# Side-chain changes in a nanobody designed against an acyl carrier protein

The target was an acyl carrier protein from Streptomycetaceae: MTNDIATVTAPEKRAACLAAVREALAQVLNQDTAEVGEEARIFDDLGLDSSSALEMLIVIEDELDLQFDVESLDMGDFATVGTLVDFVVNEAGS

The starting nanobody, numbered sequentially rather than by an antibody scheme: QVQLVESGGGLVQAGGSLRLSCAASGITVSEYLMAWYRQDPGKQRALVARITESGIIRYDDSVKGRFTISRDNAKNTVHLQMNSLKPEDTAVYYCNAYNLGLMENYWGQGTQVTVSS

The predicted pose of the binder on its target:
């Protein structure tokens, strides 16, 4: 029995998005982010500001070959790493 | 009042070049995510190129190697150098300035680019 293509695709998609977010964080923070958990608050814990958070999103666009609707963003989309991963997954579609 | 004024559009033969300019007043371009978008009739605006406050640049795949975005902080302008133009590049091109922390999003009036075969 093989897994449903939708089931295999969904877990791989989120994992790829999380990896892209971590890589973008590493680039913006200029430090290793392998141990950064999804609960980490992007502004309060990781020390980004709104400018660097937006830069991080542009880096993620490039890594995943996506175009985000940045005009629809607010600061809450960057609440935590997990919140941002959820946003990226939704922008990438199903 | 914030104003973005595009110029440099026009009619050009395929294979030709145009240079679009966006003159900003009321904002400092280096404090914004600056972008060029295009709009085809009946469609939503689509990203062409972005330049971040720190100078990170991203292009849509269809224009990579042909278009170059640049920013002149001294003149408070953003440019789009458009080379090797194709009929498919025909659209209205818009300058955009976005700042997440201020929740500000500004658009220019647009400039028509028409590429004839």
């Amino acid at each position: 029995m093989t897994n449903d293509i939708a089931t295999v695709t969904a877990p791989e998609k989120r994992a790829a998005c999380l990896a892209a977010v971590r890589e973008a964080l590493a680039q913006v923070l200029n430090q290793d982010t392998a141990e950064v958990g999804e609960e980490a608050r992007i502004f309060d814990d990781l020390g980004l500001d709104s400018s660097s958070a937006l830069e991080m999103l542009i880096v993620i666009e490039d890594e995943l070959d996506l175009q985000f609707d940045v005009e629809s963003l607010d600061m809450g989309d960057f609440a935590t790493v997990g919140t941002l991963v959820d946003f990226v997954v939704n922008e990438a579609g199903s | 009042q914030v104003q973005l004024v595009e110029s440099g559009g026009g009619l050009v033969q395929a294979g030709g070049s145009l240079r679009l300019s966006c003159a900003a007043s009321g904002i400092t371009v280096s404090e914004y995510l600056m972008a060029w978008y295009r709009q085809d009739p009946g469609k939503q605006r689509a990203l062409v190129a972005r330049i971040t406050e720190s100078g990170i640049i991203r292009y849509d795949d269809s224009v990579k190697g042909r278009f170059t975005i640049s920013r002149d902080n001294a003149k408070n302008t953003v440019h789009l150098q458009m080379n090797s133009l194709k009929p498919e590049d025909t659209a209205v091109y818009y300058c955009n300035a976005y700042n997440l922390g201020l929740m500000e999003n500004y658009w220019g009036q647009g400039t028509q680019v028409t590429v004839s075969s």

All structures and binding effects described here were computed, and none was measured.

## Phenylalanine in place of Tyr98

Tyr98, in the binder's CDR3, lay against target Leu54 and Val70 and hydrogen-bonded to the Val70 backbone. The predicted affinity with phenylalanine exceeded that of the starting design, making this variant the baseline. The ring gave up the hydrogen bond, kept both hydrophobic contacts and reached target Glu71, while binder Met103 met target Asp74. This largely nonpolar patch probably suited a ring without a hydroxyl.

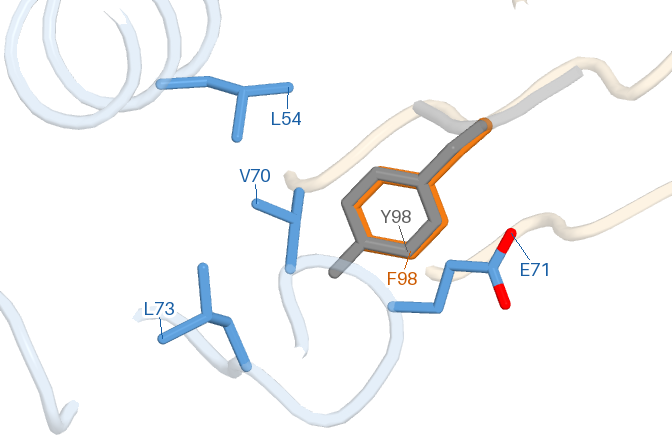
Phenylalanine in place of Tyr98 near target Leu54, Val70, Glu71 and Leu73, with the old side chain gray, the new one orange and target residues blue. These views use one predicted model apiece and draw its polar contacts as dashes; the description keeps to bonds found in a majority of the models.

## Histidine in place of Asn105

Asn105 in CDR3 only grazed target Glu71. Our model estimated that histidine left binding essentially unchanged, so asparagine stayed. Histidine rested against Glu71 and hydrogen-bonded to its backbone, but the added contact brought no evident benefit.

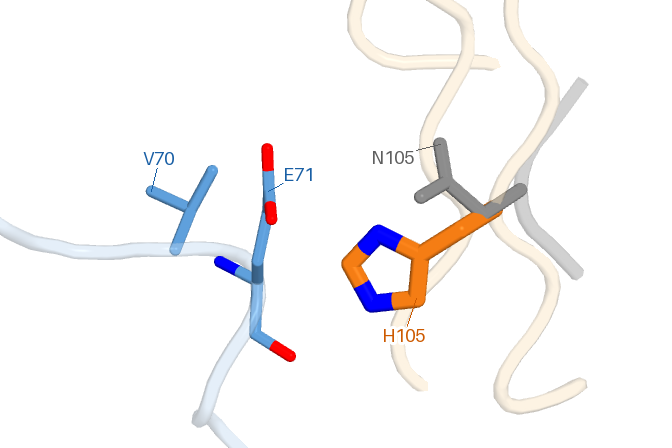
Histidine in place of Asn105, beside target Val70 and Glu71.

## Glutamine in place of Thr52, valine in place of Phe98

Thr52 in CDR2 touched target Ile58, while Phe98 covered target Leu54, Val70 and Glu71. Think of this pair as a large downgrade to predicted binding. No reliable binding arrangement emerged. Valine may have left the ring's space underfilled, but the glutamine could also have been responsible.

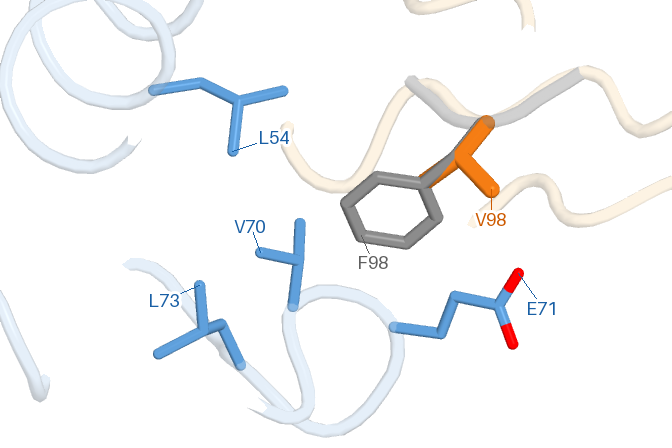
Valine in place of Phe98, overlaid on the earlier pose, with target Leu54, Val70, Glu71 and Leu73.

## Methionine in place of Leu33, asparagine in place of Ser54

Leu33 in CDR1 contacted target Leu54, and Ser54 in CDR2 hydrogen-bonded to target Glu55. The binder bearing both changes underperformed the baseline in the prediction. Methionine extended to target Ile58 and Val70 and asparagine kept the hydrogen bond, but binder Thr52 lost Ile58. Methionine may have crowded its neighbor, though neither change was tested alone.

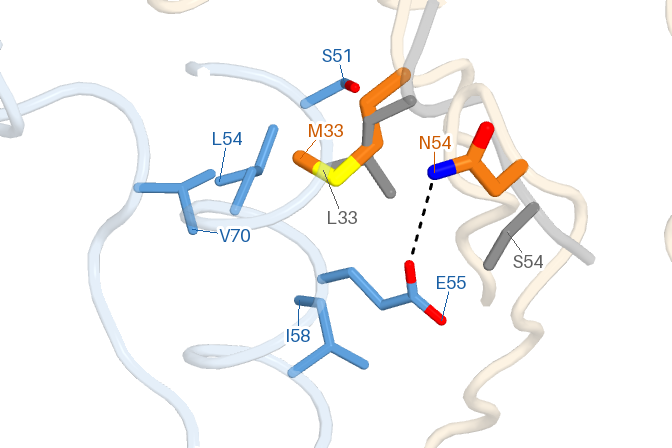
Methionine in place of Leu33 and asparagine in place of Ser54, with target Leu54, Glu55, Ile58 and Val70.

## Glutamine in place of Ser54, arginine in place of Gly101

Binder Ser54 bonded to target Glu55, and Gly101 in CDR3 brushed target Ser50 and Met75. Set against the baseline, this variant's computed binding was far inferior. The model could not settle on a complex. Arginine might seem suited to an acidic target, but the glycine position may have lacked room for it, and the glutamine's share was unknown.

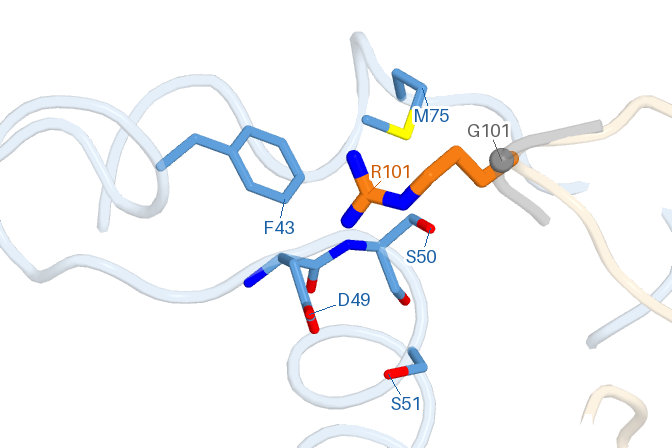
Arginine in place of Gly101, overlaid on the earlier pose, near target Asp49, Ser50 and Met75.

## Leucine in place of Asn96

Asn96, at the base of CDR3, made only glancing contact with target Glu71. The affinity predicted with leucine trailed the baseline's by a wide margin. Leucine hardly reached target Val70, and binder Met103 picked up target Met75. However, binder Arg50 lost target Ile58, and binder Arg58 lost both target Asp62 and its salt bridge to Asp65. These distant losses suggested that Asn96 helped position the binder indirectly.

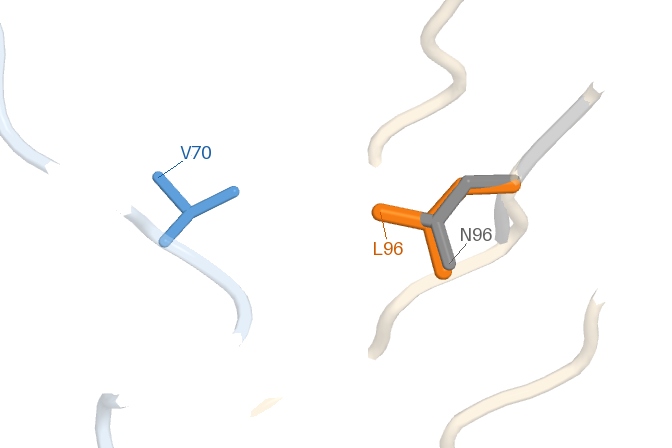
Leucine in place of Asn96 near target Val70, with the old binder overlaid on the new pose.

## Tryptophan in place of Phe98, tyrosine in place of Leu100

Phe98 sat on target Leu54, Val70 and Glu71, while its CDR3 neighbor Leu100 nestled among target Ser50, Leu54, Leu73, Asp74, Met75 and Phe78. Our model estimated that the pair sharply diminished binding. It gave no trustworthy placement, perhaps because two larger side chains overfilled this hydrophobic surface.

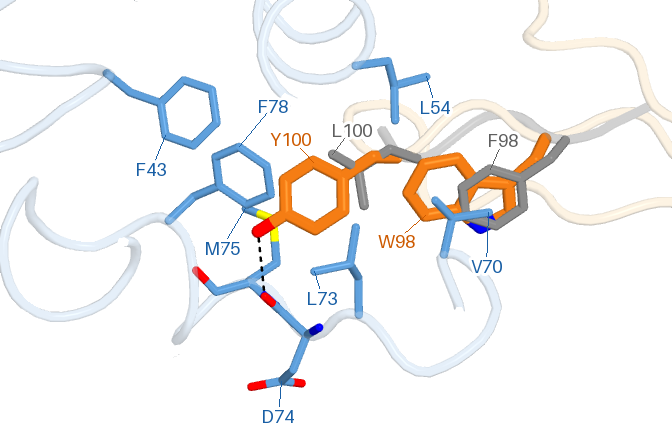
Tryptophan in place of Phe98 and tyrosine in place of Leu100, with target Leu54, Val70, Leu73, Met75 and Phe78.

## Proline in place of Glu53, histidine in place of Asn105

Glu53 in CDR2 and Asn105 in CDR3 lightly touched target Ser51 and Glu71, respectively. Together, the changes amounted to a major downgrade in predicted binding, and the complex was left uncertain. Histidine alone had been neutral, so proline was the likelier cause, possibly because its constrained backbone distorted CDR2.

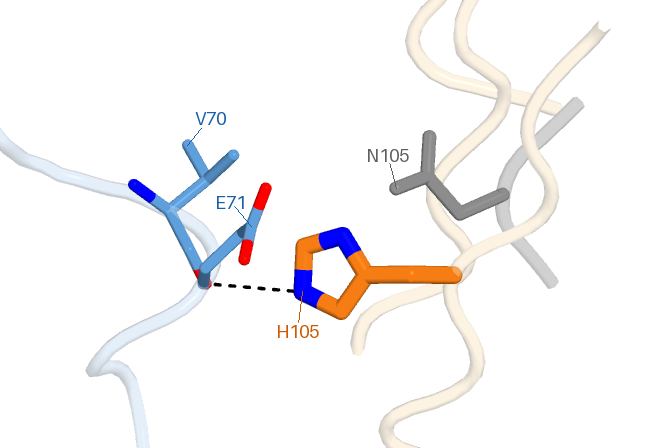
Histidine in place of Asn105, shown with target Val70 and Glu71.

## Histidine in place of Phe98

The baseline's Phe98 met target Leu54, Val70 and Glu71. The binder bearing histidine was predicted to perform far below the baseline. No convincing pose was found. Since tyrosine had been tolerated, aromaticity alone seemed insufficient: histidine's smaller, more polar ring probably covered the leucine and valine poorly.

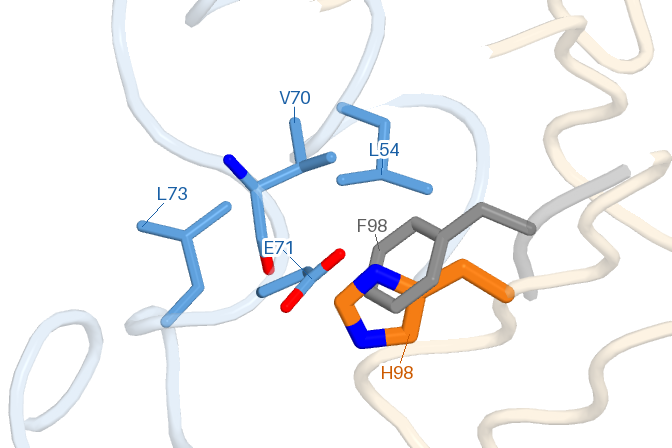
Histidine in place of Phe98, among target Leu54, Val70, Glu71 and Leu73.

## Tyrosine in place of Glu53, lysine in place of Ile56

In CDR2, Glu53 skimmed target Ser51 and Ile56 leaned on target Glu55. Compared with the baseline, this variant showed inferior modelled binding. Tyrosine contacted target Ser51 and Glu55, and lysine spanned Glu55, Ile58 and Val59 without forming a salt bridge. Binder Thr52 gained Glu55, while binder Arg58 lost packing against target Asp62. An unpaired charge beside hydrophobic residues may have been costly, but the contacts did not settle the cause.

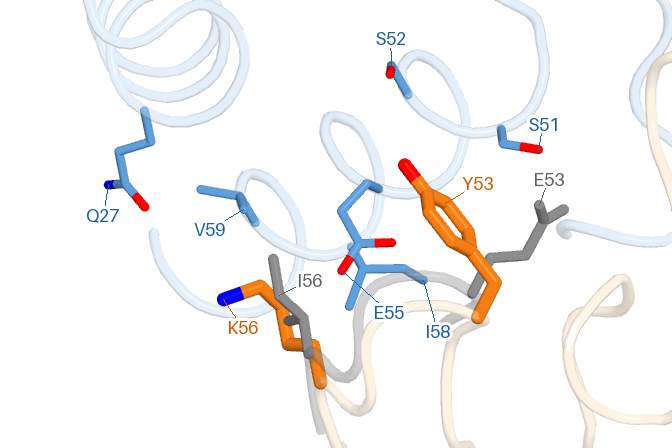
Tyrosine in place of Glu53 and lysine in place of Ile56, with target Ser51, Glu55, Ile58 and Val59.

## Histidine in place of Arg50, aspartate in place of Phe98

Arg50 in CDR2 formed a salt bridge with target Glu61 and touched target Ile58 and Val70, while Phe98 occupied the neighboring hydrophobic patch. The expected affinity with both changes fell far short of the baseline's. The binder could not be placed reliably. Either change was a plausible cause, since histidine is shorter and mostly uncharged, and aspartate brought negative charge to a nonpolar site near target Glu71.

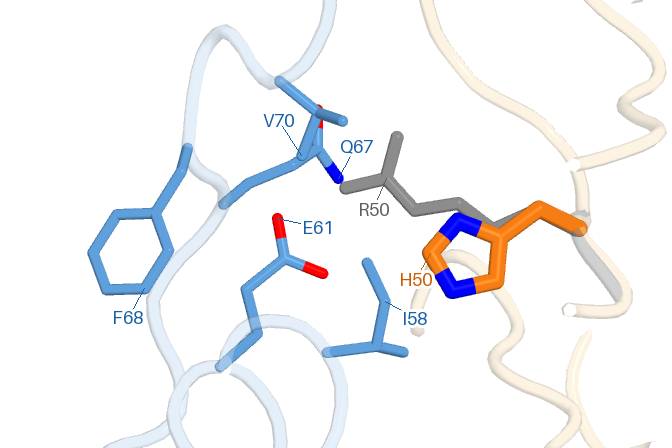
Histidine in place of Arg50, overlaid on the earlier pose, with target Ile58, Glu61, Phe68 and Val70.

## Methionine in place of Thr52

Binder Thr52 packed against only target Ile58. Our model estimated that methionine greatly weakened binding. It reached target Leu54 and Glu55 as well, but binder Ser54 lost its bond to Glu55, and binder Arg58 lost target Asp62 and the Asp65 salt bridge. Methionine apparently disturbed CDR2's polar contacts without supplying any of its own.

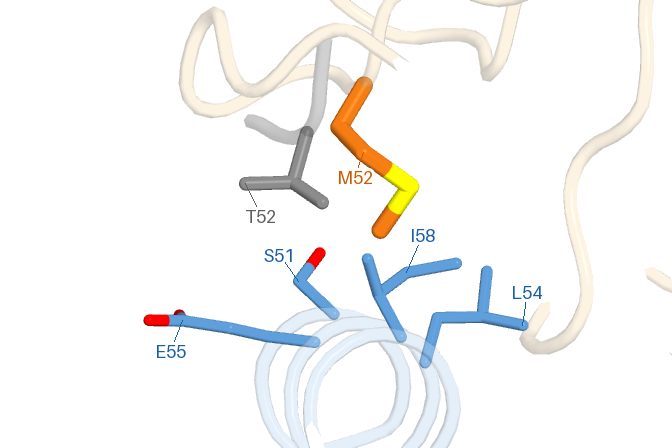
Methionine in place of Thr52, beside target Ser51, Leu54, Glu55 and Ile58.

## Isoleucine in place of Thr52, lysine in place of Arg58

Thr52 touched target Ile58. Arg58, also in CDR2, formed salt bridges with target Glu61, Asp62 and Asp65 and hydrogen-bonded to the Leu66 backbone. Consider this pair a downgrade to predicted binding. Isoleucine added target Glu55, and lysine touched target Gln67 but kept only the Glu61 bridge. Binder Arg50, Ser54 and Asp60 also each lost a contact. Lysine probably could not reproduce arginine's multipronged bonding, although isoleucine may have contributed.

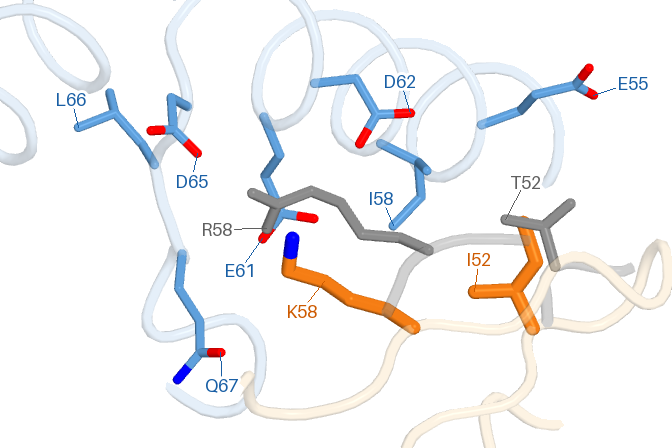
Isoleucine in place of Thr52 and lysine in place of Arg58, with target Glu55, Ile58, Glu61, Asp62 and Asp65.

## Histidine in place of Thr52

The baseline still had Thr52 resting on target Ile58. The binder bearing histidine outperformed it in the prediction and became the new baseline. Histidine contacted target Leu54, Glu55 and Ile58, as methionine had, but also hydrogen-bonded to the Ser51 and Glu55 backbones. Binder Gly101 gained a backbone hydrogen bond to target Ser50. These bonds probably outweighed the losses: binder Ser54's bond and Ile56's packing with Glu55, and binder Arg58's bridge to target Asp62.

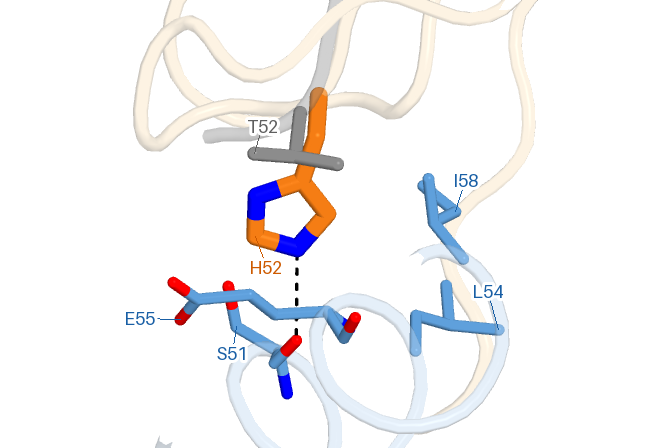
Histidine in place of Thr52, with target Ser51, Leu54, Glu55 and Ile58.

## Asparagine in place of Ser54, phenylalanine in place of Ile56

Binder Ser54 now sat at the fringe of target Glu55, and Ile56 lay on target Ile58. Against the His52 baseline, the variant's predicted binding was much poorer, with no dependable pose. Asparagine had appeared in an earlier variant that still docked, which tentatively pointed to phenylalanine's bulk.

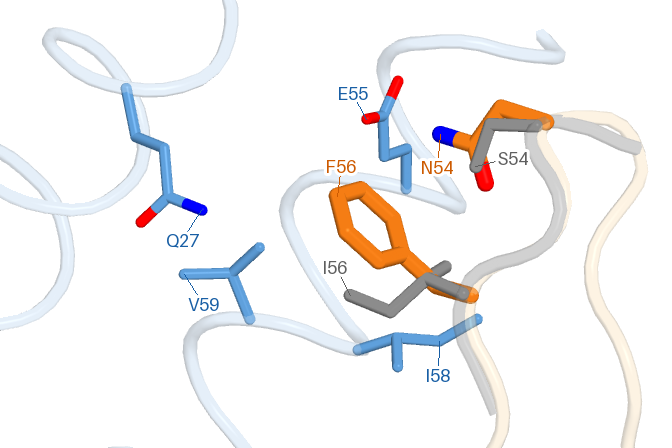
Asparagine in place of Ser54 and phenylalanine in place of Ile56, overlaid on the earlier pose, with target Glu55, Ile58 and Val59.

## Lysine in place of Arg50, leucine in place of Ile56

Binder Arg50 bridged to target Glu61, touched Ile58 and Val70, and bonded to the Phe68 backbone, while binder Ile56 also touched Ile58. The predicted affinity with this pair surpassed the baseline's, and both changes were kept. Lysine retained only Glu61 and Ile58, and leucine stayed on Ile58.

Elsewhere, binder Ser54 regained its bond to target Glu55, and binder Asn105 bonded to target Glu71. Binder Arg58 gained packing on target Ile58 but lost its Glu61 bridge, and binder Asp60 lost its bond to target Gln67. The conservative changes may have let the loops settle better, though neither could be credited alone.

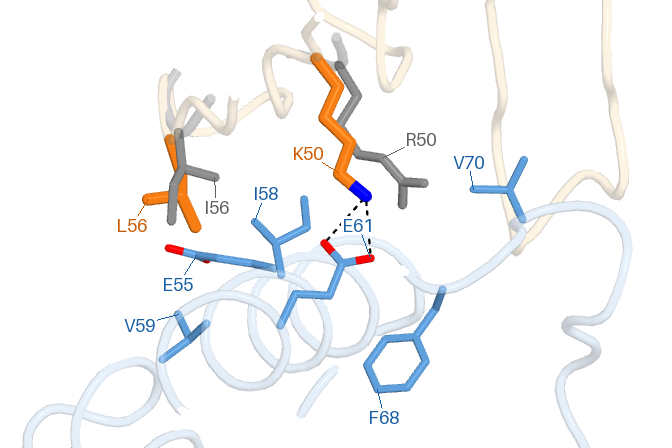
Lysine in place of Arg50 and leucine in place of Ile56, with target Glu55, Ile58, Glu61, Phe68 and Val70.

## The resulting design and the target's preferences

The best design combined Lys50, His52, Leu56 and Phe98. It had a confidently modelled interface and was predicted to bind far better than the starting nanobody.

Its sequence was: QVQLVESGGGLVQAGGSLRLSCAASGITVSEYLMAWYRQDPGKQRALVAKIHESGLIRYDDSVKGRFTISRDNAKNTVHLQMNSLKPEDTAVYYCNAFNLGLMENYWGQGTQVTVSS

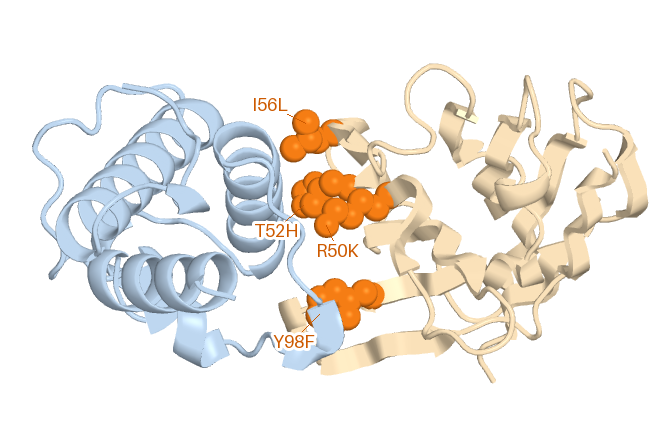
The whole final complex, with the target pale blue, the binder pale orange and the side chains that differ from the start as orange spheres.

The predictions favored hydrophobic side chains of moderate size over the target's nonpolar surface: binder Phe98 on Leu54 and Val70, Leu100 on Met75 and Phe78, Leu33 on Leu54, and Leu56 on Ile58. At binder position 52, they favored histidine, which both packed against the target helix and hydrogen-bonded to its backbone. The acidic edge suited positive charges, with binder Lys50 paired to target Glu61 and binder Arg58 to target Asp65. Binder Ser54 and Asn105 supplied hydrogen bonds to target Glu55 and Glu71.

The clearest changes to avoid were histidine at binder position 98, methionine at 52 and leucine at 96. Paired changes also cautioned, less conclusively, against proline at 53, lysine at 58 and bulkier residues at 56, 98, 100 or 101. Extra contacts at one position often failed to improve predicted binding, especially when neighboring residues lost theirs.